Scientist: The target is a DUF413 domain-containing protein from Oceanospirillales: METLVGLNKTEFFPYYDDMHFPYGFARSGYFTKRQAEILTSYGRHLRELWTEEVLPKNKVEKSFVKVCQGKAAAESEIEKTWLAYLGAVKQVTSTMYTSYWHDVDDSTTEHID

The starting binder is a nanobody, numbered sequentially along its chain: QVQLVESGGGSVQAGGSLRLSCAASGSWDFVKMYGWFRQAPGKEREGVAALDRFSRDTYYANSVKGRFTVSLDNAKNTVYLQMNSLKPEDTALYYCAATFVAGINLLDPSSYDYWGQGTQVTVSA

Computed backbone of the complex, before any changes:
């Protein structure tokens, strides 16, 4: 089990983004195996920091938040991975638009923020 | 992809008010920054206001501070620009913009990835 310095795995189950990557991160063609592992293991915590639902508690998390705010360039593996994820979301949404509308199941969660 | 549709433009006399709306759809839940920009004929596009969707922090160009207010209705995924005390120099095509990662300059067009088609605001003397 790998733990990145200064960043704790969440107590929650793995992070997924089925809306944009219905076959998972690793099989999408957008991420290296390592990047997919980082997103799966830390993605929930990274999203909470990115949305500011939680405050950063240490140097690694504070650096991540500054990158998300545009106040610093991405340098760490975690920071680069999250920005790569956001970049991939920008690219994939147009090609999956029709597939999403045809494949949506009854349990789809609405976005309310 | 994020789709942005502006509305609420029109003609008004100096001193009047207008409220612009920008409805977001698509991957709107990934938007961190919304921006309002404007472009007058023959001029470069310039930043007017910006809003951080997560923190709700707002940013304004000096030329509009105290007159314009940007706000967000999360339930409608809609960003507003309330424009008060309008002047003829506010006449322009107004664009809504969005991005997932904030740039260094939040009023710089290059910091934004998604753009609406624009809505015209005309302020007569």
């Amino acid at each position: 089990m790998e733990t990145l310095v200064g960043l704790n795995k969440t107590e929650f189950f793995p992070y997924y983004d089925d809306m944009h990557f219905p076959y998972g991160f690793a099989r999408s063609g957008y991420f290296t195996k390592r990047q997919a592992e980082i997103l799966t293991s830390y993605g929930r915590h990274l999203r909470e920091l990115w949305t500011e639902e939680v405050l950063p508690k240490n140097k690694v998390e504070k650096s991540f938040v500054k990158v998300c705010q545009g106040k610093a360039a991405a340098e760490s593996e975690i920071e680069k991975t999250w920005l790569a994820y956001l970049g991939a979301v920008k690219q994939v949404t147009s090609t999956m638009y029709t597939s999403y509308w045809h494949d949506v199941d009854d349990s789809t969660t609405e976005h309310i923020d | 992809q994020v789709q942005l549709v502006e509305s609420g433009g029109g003609s008004v006399q100096a001193g009047g008010s207008l409220r612009l709306s920008c409805a977001a759809s698509g991957s709107w839940d990934f938007v961190k920054m919304y921006g309002w920009f404007r472009q007058a004929p023959g001029k470069e596009r310039e930043g007017v206001a910006a809003l951080d969707r997560f923190s709700r922090d707002t940013y304004y160009a000096n030329s509009v501070k105290g007159r314009f207010t940007v706000s967000l209705d999360n339930a409608k995924n809609t960003v507003y620009l309330q424009m008060n005390s309008l002047k003829p120099e506010d006449t322009a095509l107004y664009y809504c913009a969005a991005t997932f990662v904030a740039g260094i300059n939040l009023l710089d067009p290059s910091s934004y990835d998604y753009w609406g088609q624009g809505t015209q605001v005309t302020v007569s003397a």

Where do they meet?

Colleague: At a mostly helical site. CDR1 and CDR2 lie around target W50, while CDR3 rests on target L83, L86, V89 and K90. All structures here are modeled, and the binding outcomes are predictions drawn from them, not measurements.

Scientist: Binder F54, in CDR2, lies against target W50 and T51. Does F54I bring about stronger binding?

Colleague: No, predicted binding weakens sharply, and no reliable pose emerges. A branched side chain probably cannot replace the flat ring against that surface.

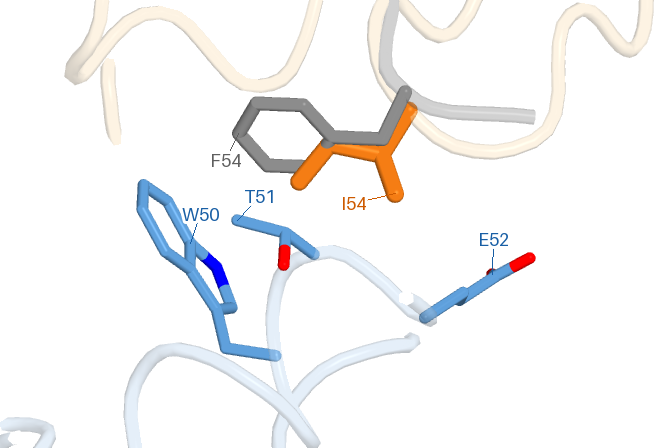
F54I beside target W50, T51 and E52, with the old side chain gray, the new one orange and target residues blue. Throughout, dashed lines are the polar contacts of just the one model drawn; only those that persist from model to model count as bonds in the text.

Scientist: Binder D29, in CDR1, forms a salt bridge with target R47. Is the D29Y candidate a stronger binder?

Colleague: No, it's predicted to be far weaker. Its placement is uncertain, but the lost charge or added bulk could be responsible.

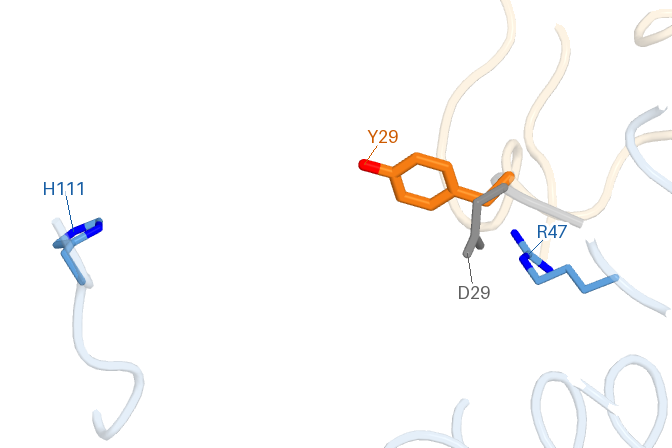
D29Y with target R47 and H111.

Scientist: Next door, binder F30 nestles among target H20, W50, Y85, L86 and V89. Could F30G give a tighter hold?

Colleague: No, a much looser hold is expected, with no dependable pose. Glycine presumably leaves that largely hydrophobic pocket empty.

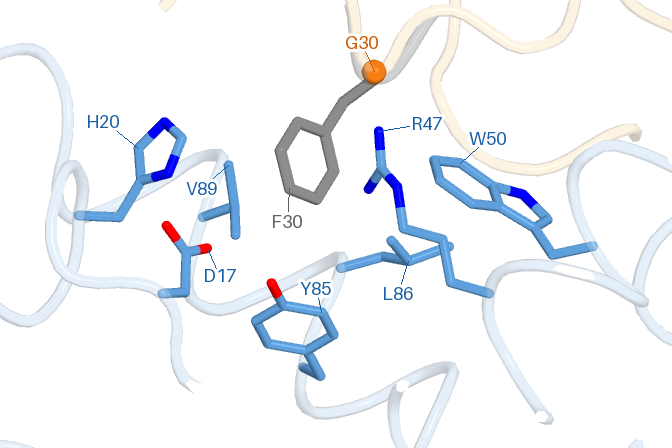
F30G laid onto the earlier pose, among target H20, W50, Y85, L86 and V89.

Scientist: In CDR3, T99 has no steady target contact, and V101 touches target L83 and L86. With T99V+V101I, does the binder hold on any differently?

Colleague: Yes, it's predicted to hold on better, so this becomes the parent sequence for further substitutions. Binder V99 makes no lasting contact, I101 rests on target L86, and binder K32 leaves target C68 and Q69. Extra hydrophobic bulk may improve the fit, though this candidate cannot separate the two substitutions.

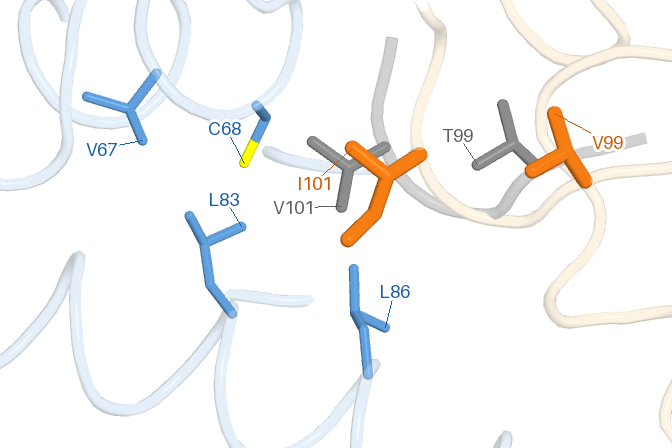
T99V+V101I with target V67, C68, L83 and L86.

Scientist: Binder S55, in CDR2, only grazes target E52. Is S55Y affinity-enhancing, affinity-reducing or neutral?

Colleague: Strongly affinity-reducing, as modeled. Y55 leans on target E52 and hydrogen-bonds to it and to target Q69, so the contacts don't explain the loss.

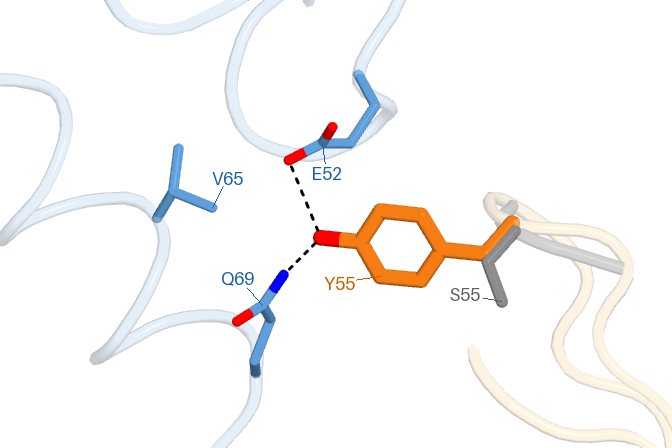
S55Y with target E52, V65 and Q69.

Scientist: Back to binder F30, in its pocket by target W50 and Y85. Does F30Y undermine what the parent sequence does well?

Colleague: No, it builds on it, improving predicted binding, and joins the parent sequence. Y30 keeps the ring's contacts and adds hydrogen bonds to target D17 and Y85. Binder A102 now meets target Q69, while binder S27 loses its hydrogen bond to target H20. The pocket seems to suit a ring with a polar tip.

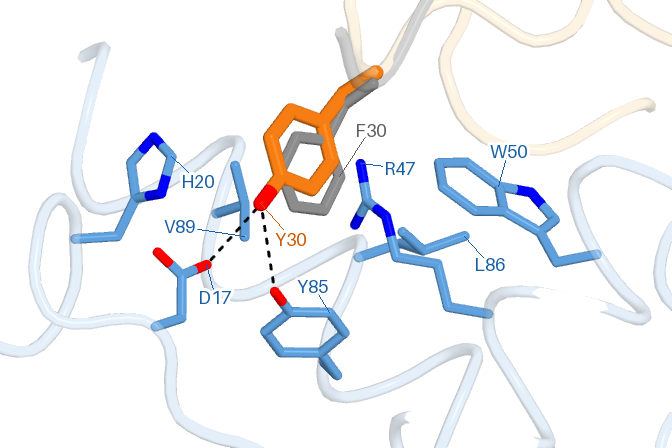
F30Y among target D17, H20, W50, Y85, L86 and V89.

Scientist: Binder Y30 now fills that pocket, and D113, in CDR3, forms a salt bridge with target K90. Does Y30H+D113W strengthen binding?

Colleague: No, computed binding weakens greatly, and the pose is unresolved. Histidine may underfill the pocket, and tryptophan cannot pair charges with lysine. Either could be to blame.

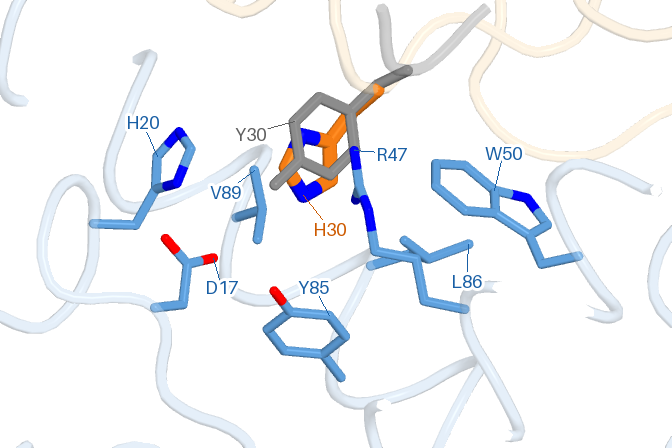
Y30H among target D17, H20, W50 and Y85.

Scientist: Binder I104, in CDR3, just brushes target G70. Is the I104L candidate a stronger binder?

Colleague: No, it's predicted to bind about as well, and I104 stays. Leucine makes the same glancing contact, probably too slight for the shape change to matter.

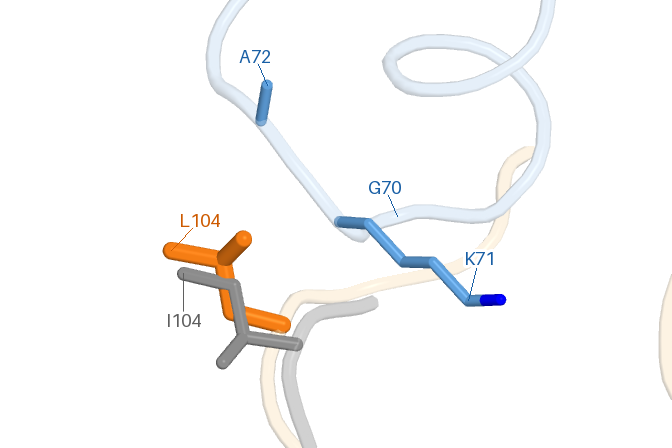
I104L near target G70, K71 and A72.

Scientist: Binder Y30 hydrogen-bonds to target D17 and Y85. Could Y30S, which also offers a hydroxyl, tighten the hold?

Colleague: No, the predicted hold is far looser, with no trustworthy pose. Serine is probably too short to reach those partners or fill the pocket.

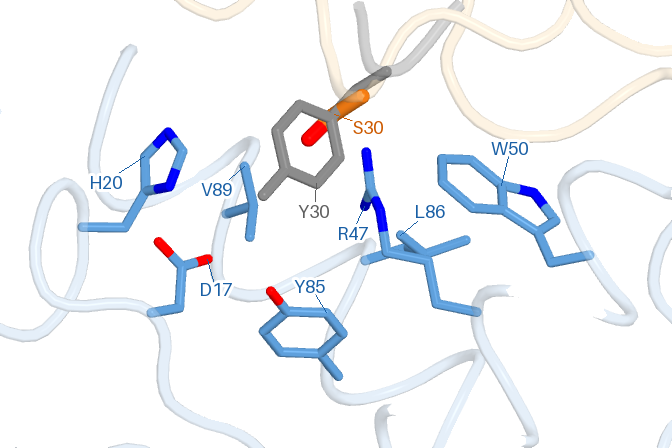
Y30S among target D17, H20, W50 and Y85.

Scientist: Binder S55 sits at the fringe of target E52. If we swap in S55D, does the hold change?

Colleague: Yes, it loses much of its modeled hold. D55 puts a negative charge beside target E52, so repulsion is a likely cause. Binder A102 also leaves target Q69. Binder S27 and D29 re-engage target H20 and R47, without making up the loss.

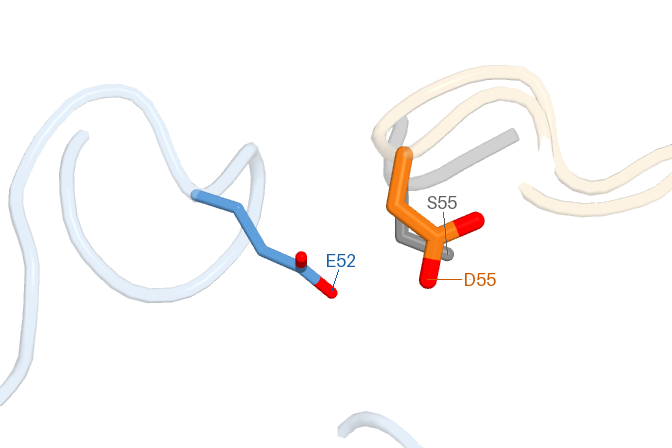
S55D beside target E52.

Scientist: Binder F100, in CDR3, rests on target V89 and K90. How would you categorise F100E?

Colleague: As strongly affinity-reducing in the prediction, with no clear placement. Glutamate could in principle pair with the lysine, but this patch seems to prefer a ring over the valine and the lysine's hydrocarbon stem.

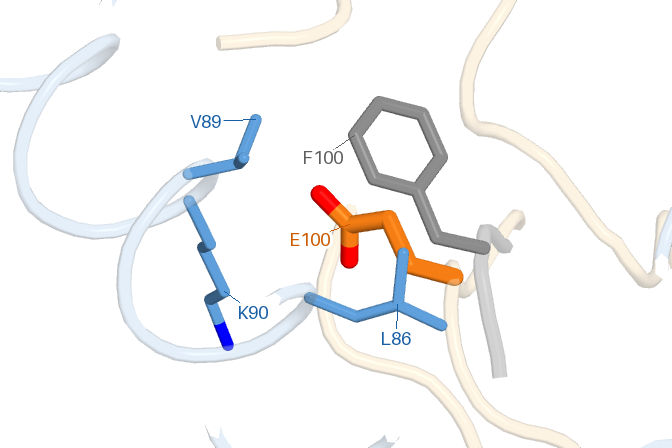
F100E with target L86, V89 and K90.

Scientist: Binder I101 now touches target L83 and L86. Does the reversion I101V undermine the parent sequence?

Colleague: Yes, predicted binding falls steeply. Valine touches the same residues, so the contacts alone don't explain it, though isoleucine's extra carbon may fill the space better. This suggests V101I contributes to the earlier joint gain.

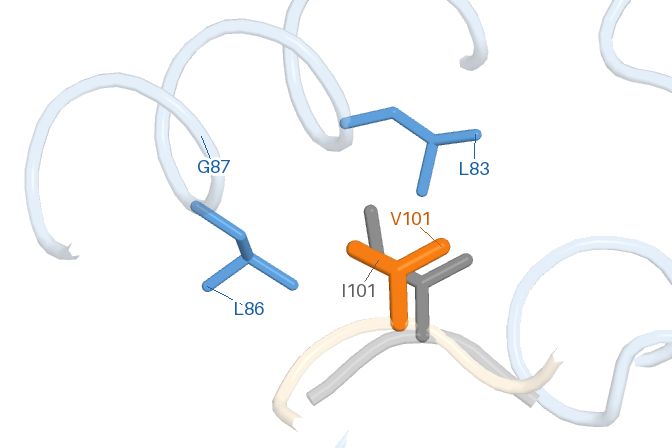
I101V with target L83, L86 and G87.

Scientist: With binder Y30 bonded to target D17 and Y85, and binder I101 on target L83 and L86, does Y30D+I101M bring stronger binding?

Colleague: No, binding is expected to weaken greatly, and the pose is uncertain. Aspartate removes the ring and may repel target D17. Methionine's own effect can't be separated out.

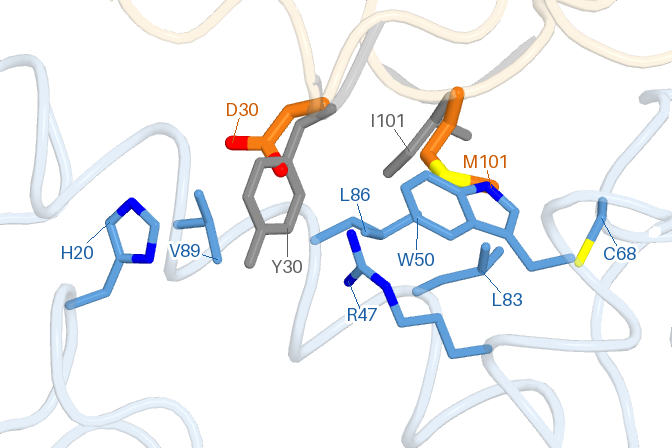
Y30D+I101M laid onto the earlier pose, with target H20, W50, L83 and L86.

Scientist: Binder G103 skims target Q69 and G70, while binder I101 lies on target L83 and L86. Is I101L+G103S a stronger binder?

Colleague: No, a much weaker one by prediction. Binder L101 keeps target L83 but loses L86, and binder S103 has no steady partner, although binder S27 and D29 regain target H20 and R47. Leucine's branching may fit poorly, or the loop may need glycine's flexibility.

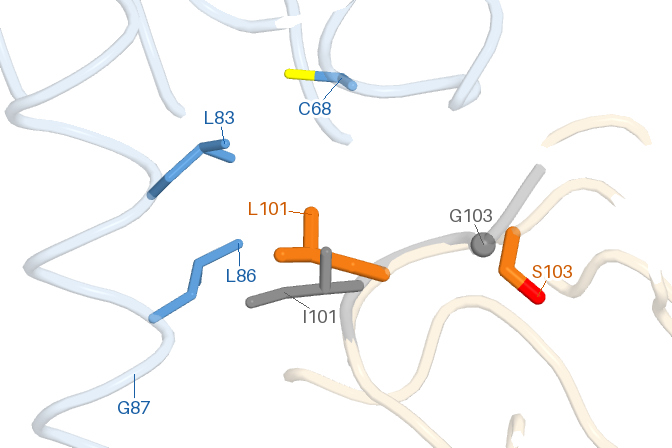
I101L+G103S with target C68, L83, L86 and G87.

Scientist: In CDR1, S27 scarcely reaches target T93, and in CDR2, D52 sits near the like-charged target E52. Could S27G+D52T give a tighter hold?

Colleague: No, the computed hold is far looser. Neither new residue keeps a target contact. Binder Y30 gains a hydrogen bond to target H20 but slips off target W50 and L86, while binder K32 moves onto that tryptophan. Disturbing the pocket may outweigh any relief from repulsion.

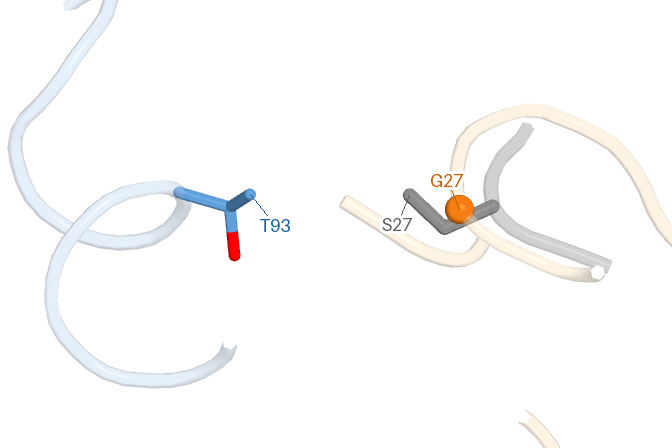
S27G near target T93.

Scientist: Binder K32, in CDR1, now forms a salt bridge with target E52, and binder F54 lies against target W50 and T51. Does K32T+F54Y hold on any differently?

Colleague: Yes, it's predicted to lose much of its hold. There is no reliable pose to show which substitution is responsible.

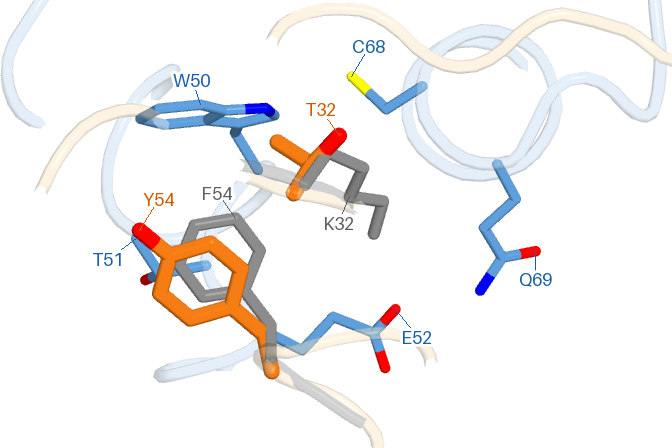
K32T+F54Y laid onto the earlier pose, with target W50, T51, E52, C68 and Q69.

Scientist: How would you categorise K32T alone, replacing the lysine that pairs with target E52?

Colleague: About neutral for predicted affinity, so the parent sequence stays. T32 hydrogen-bonds to target W50, binder D57 pairs with target K71, and binder D52 no longer crowds target E52, perhaps offsetting the lost bridge. That points to F54Y as the problem in the pair, at least alongside T32.

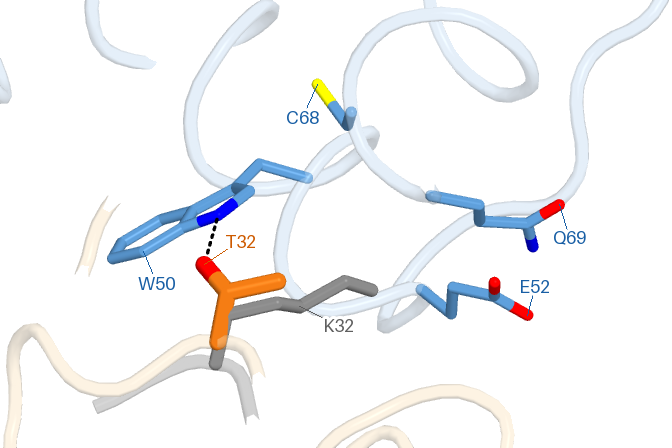
K32T with target W50, E52, C68 and Q69.

Scientist: K32M replaces that same partner of target E52 with a long, uncharged side chain. Does it undermine the parent sequence?

Colleague: Yes, predicted binding drops severely, leaving no convincing pose. Since threonine is tolerated, lost charge alone can't explain it. The position probably needs a polar group that hydrogen-bonds well.

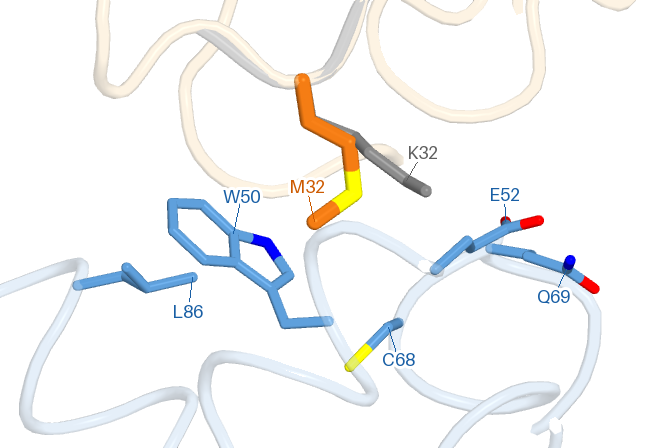
K32M laid onto the earlier pose, with target W50, E52, C68, Q69 and L86.

Scientist: And K32R, again replacing the lysine bridged to target E52? Does it bring about stronger binding?

Colleague: Yes, stronger binding is predicted, and the substitution is kept. R32 retains the bridge, hydrogen-bonds to the backbone of target W50 and lies against target C68 and Q69. Binder Y30 adds a hydrogen bond to target R47, binder F54 reaches target E52, and binder D57 pairs with target K71. Arginine's broad, charged head likely serves several partners at once.

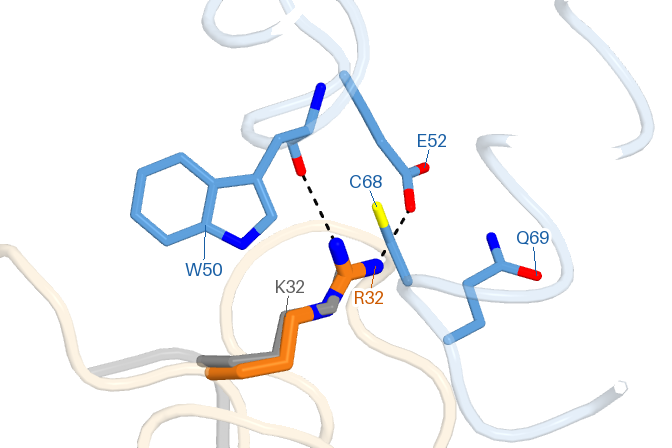
K32R with target W50, E52, C68 and Q69.

Scientist: Which design comes out best overall?

Colleague: F30Y+K32R+T99V+V101I, which has a confidently modeled interface and is predicted to bind far better than the start: QVQLVESGGGSVQAGGSLRLSCAASGSWDYVRMYGWFRQAPGKEREGVAALDRFSRDTYYANSVKGRFTVSLDNAKNTVYLQMNSLKPEDTALYYCAAVFIAGINLLDPSSYDYWGQGTQVTVSA

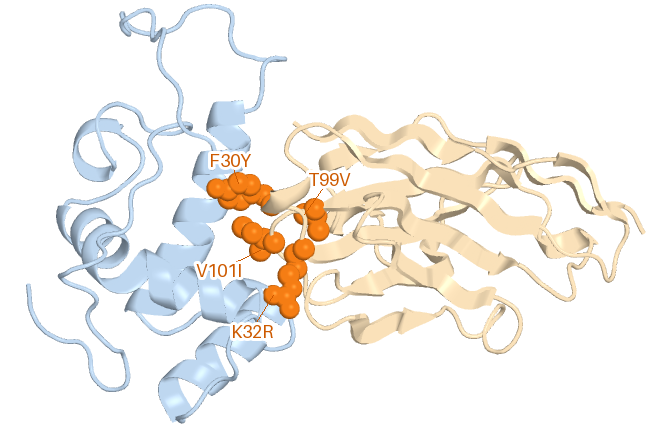
The final complex, with the target pale blue, the binder pale orange and the side chains that differ from the start as orange spheres.

Scientist: So what does this target want from a binder?

Colleague: The predictions favor tyrosine at binder position 30, filling the pocket around target W50 and bonding to target D17, R47 and Y85. They favor arginine at 32, linking target E52 with the W50 backbone. They prefer phenylalanine at 54 against target W50 and T51, phenylalanine at 100 against target V89 and K90, and isoleucine at 101 against target L83 and L86. Binder D57 and D113 supply salt bridges to target K71 and K90, though neither is tested alone.

In the binder, the predictions argue against removing those rings, shortening I101, putting methionine at 32 or tyrosine at 29, and replacing S55 with a bulky or acidic residue. Extra hydrogen bonds alone don't ensure a predicted gain. They seem to help when the side chain also fits its surroundings.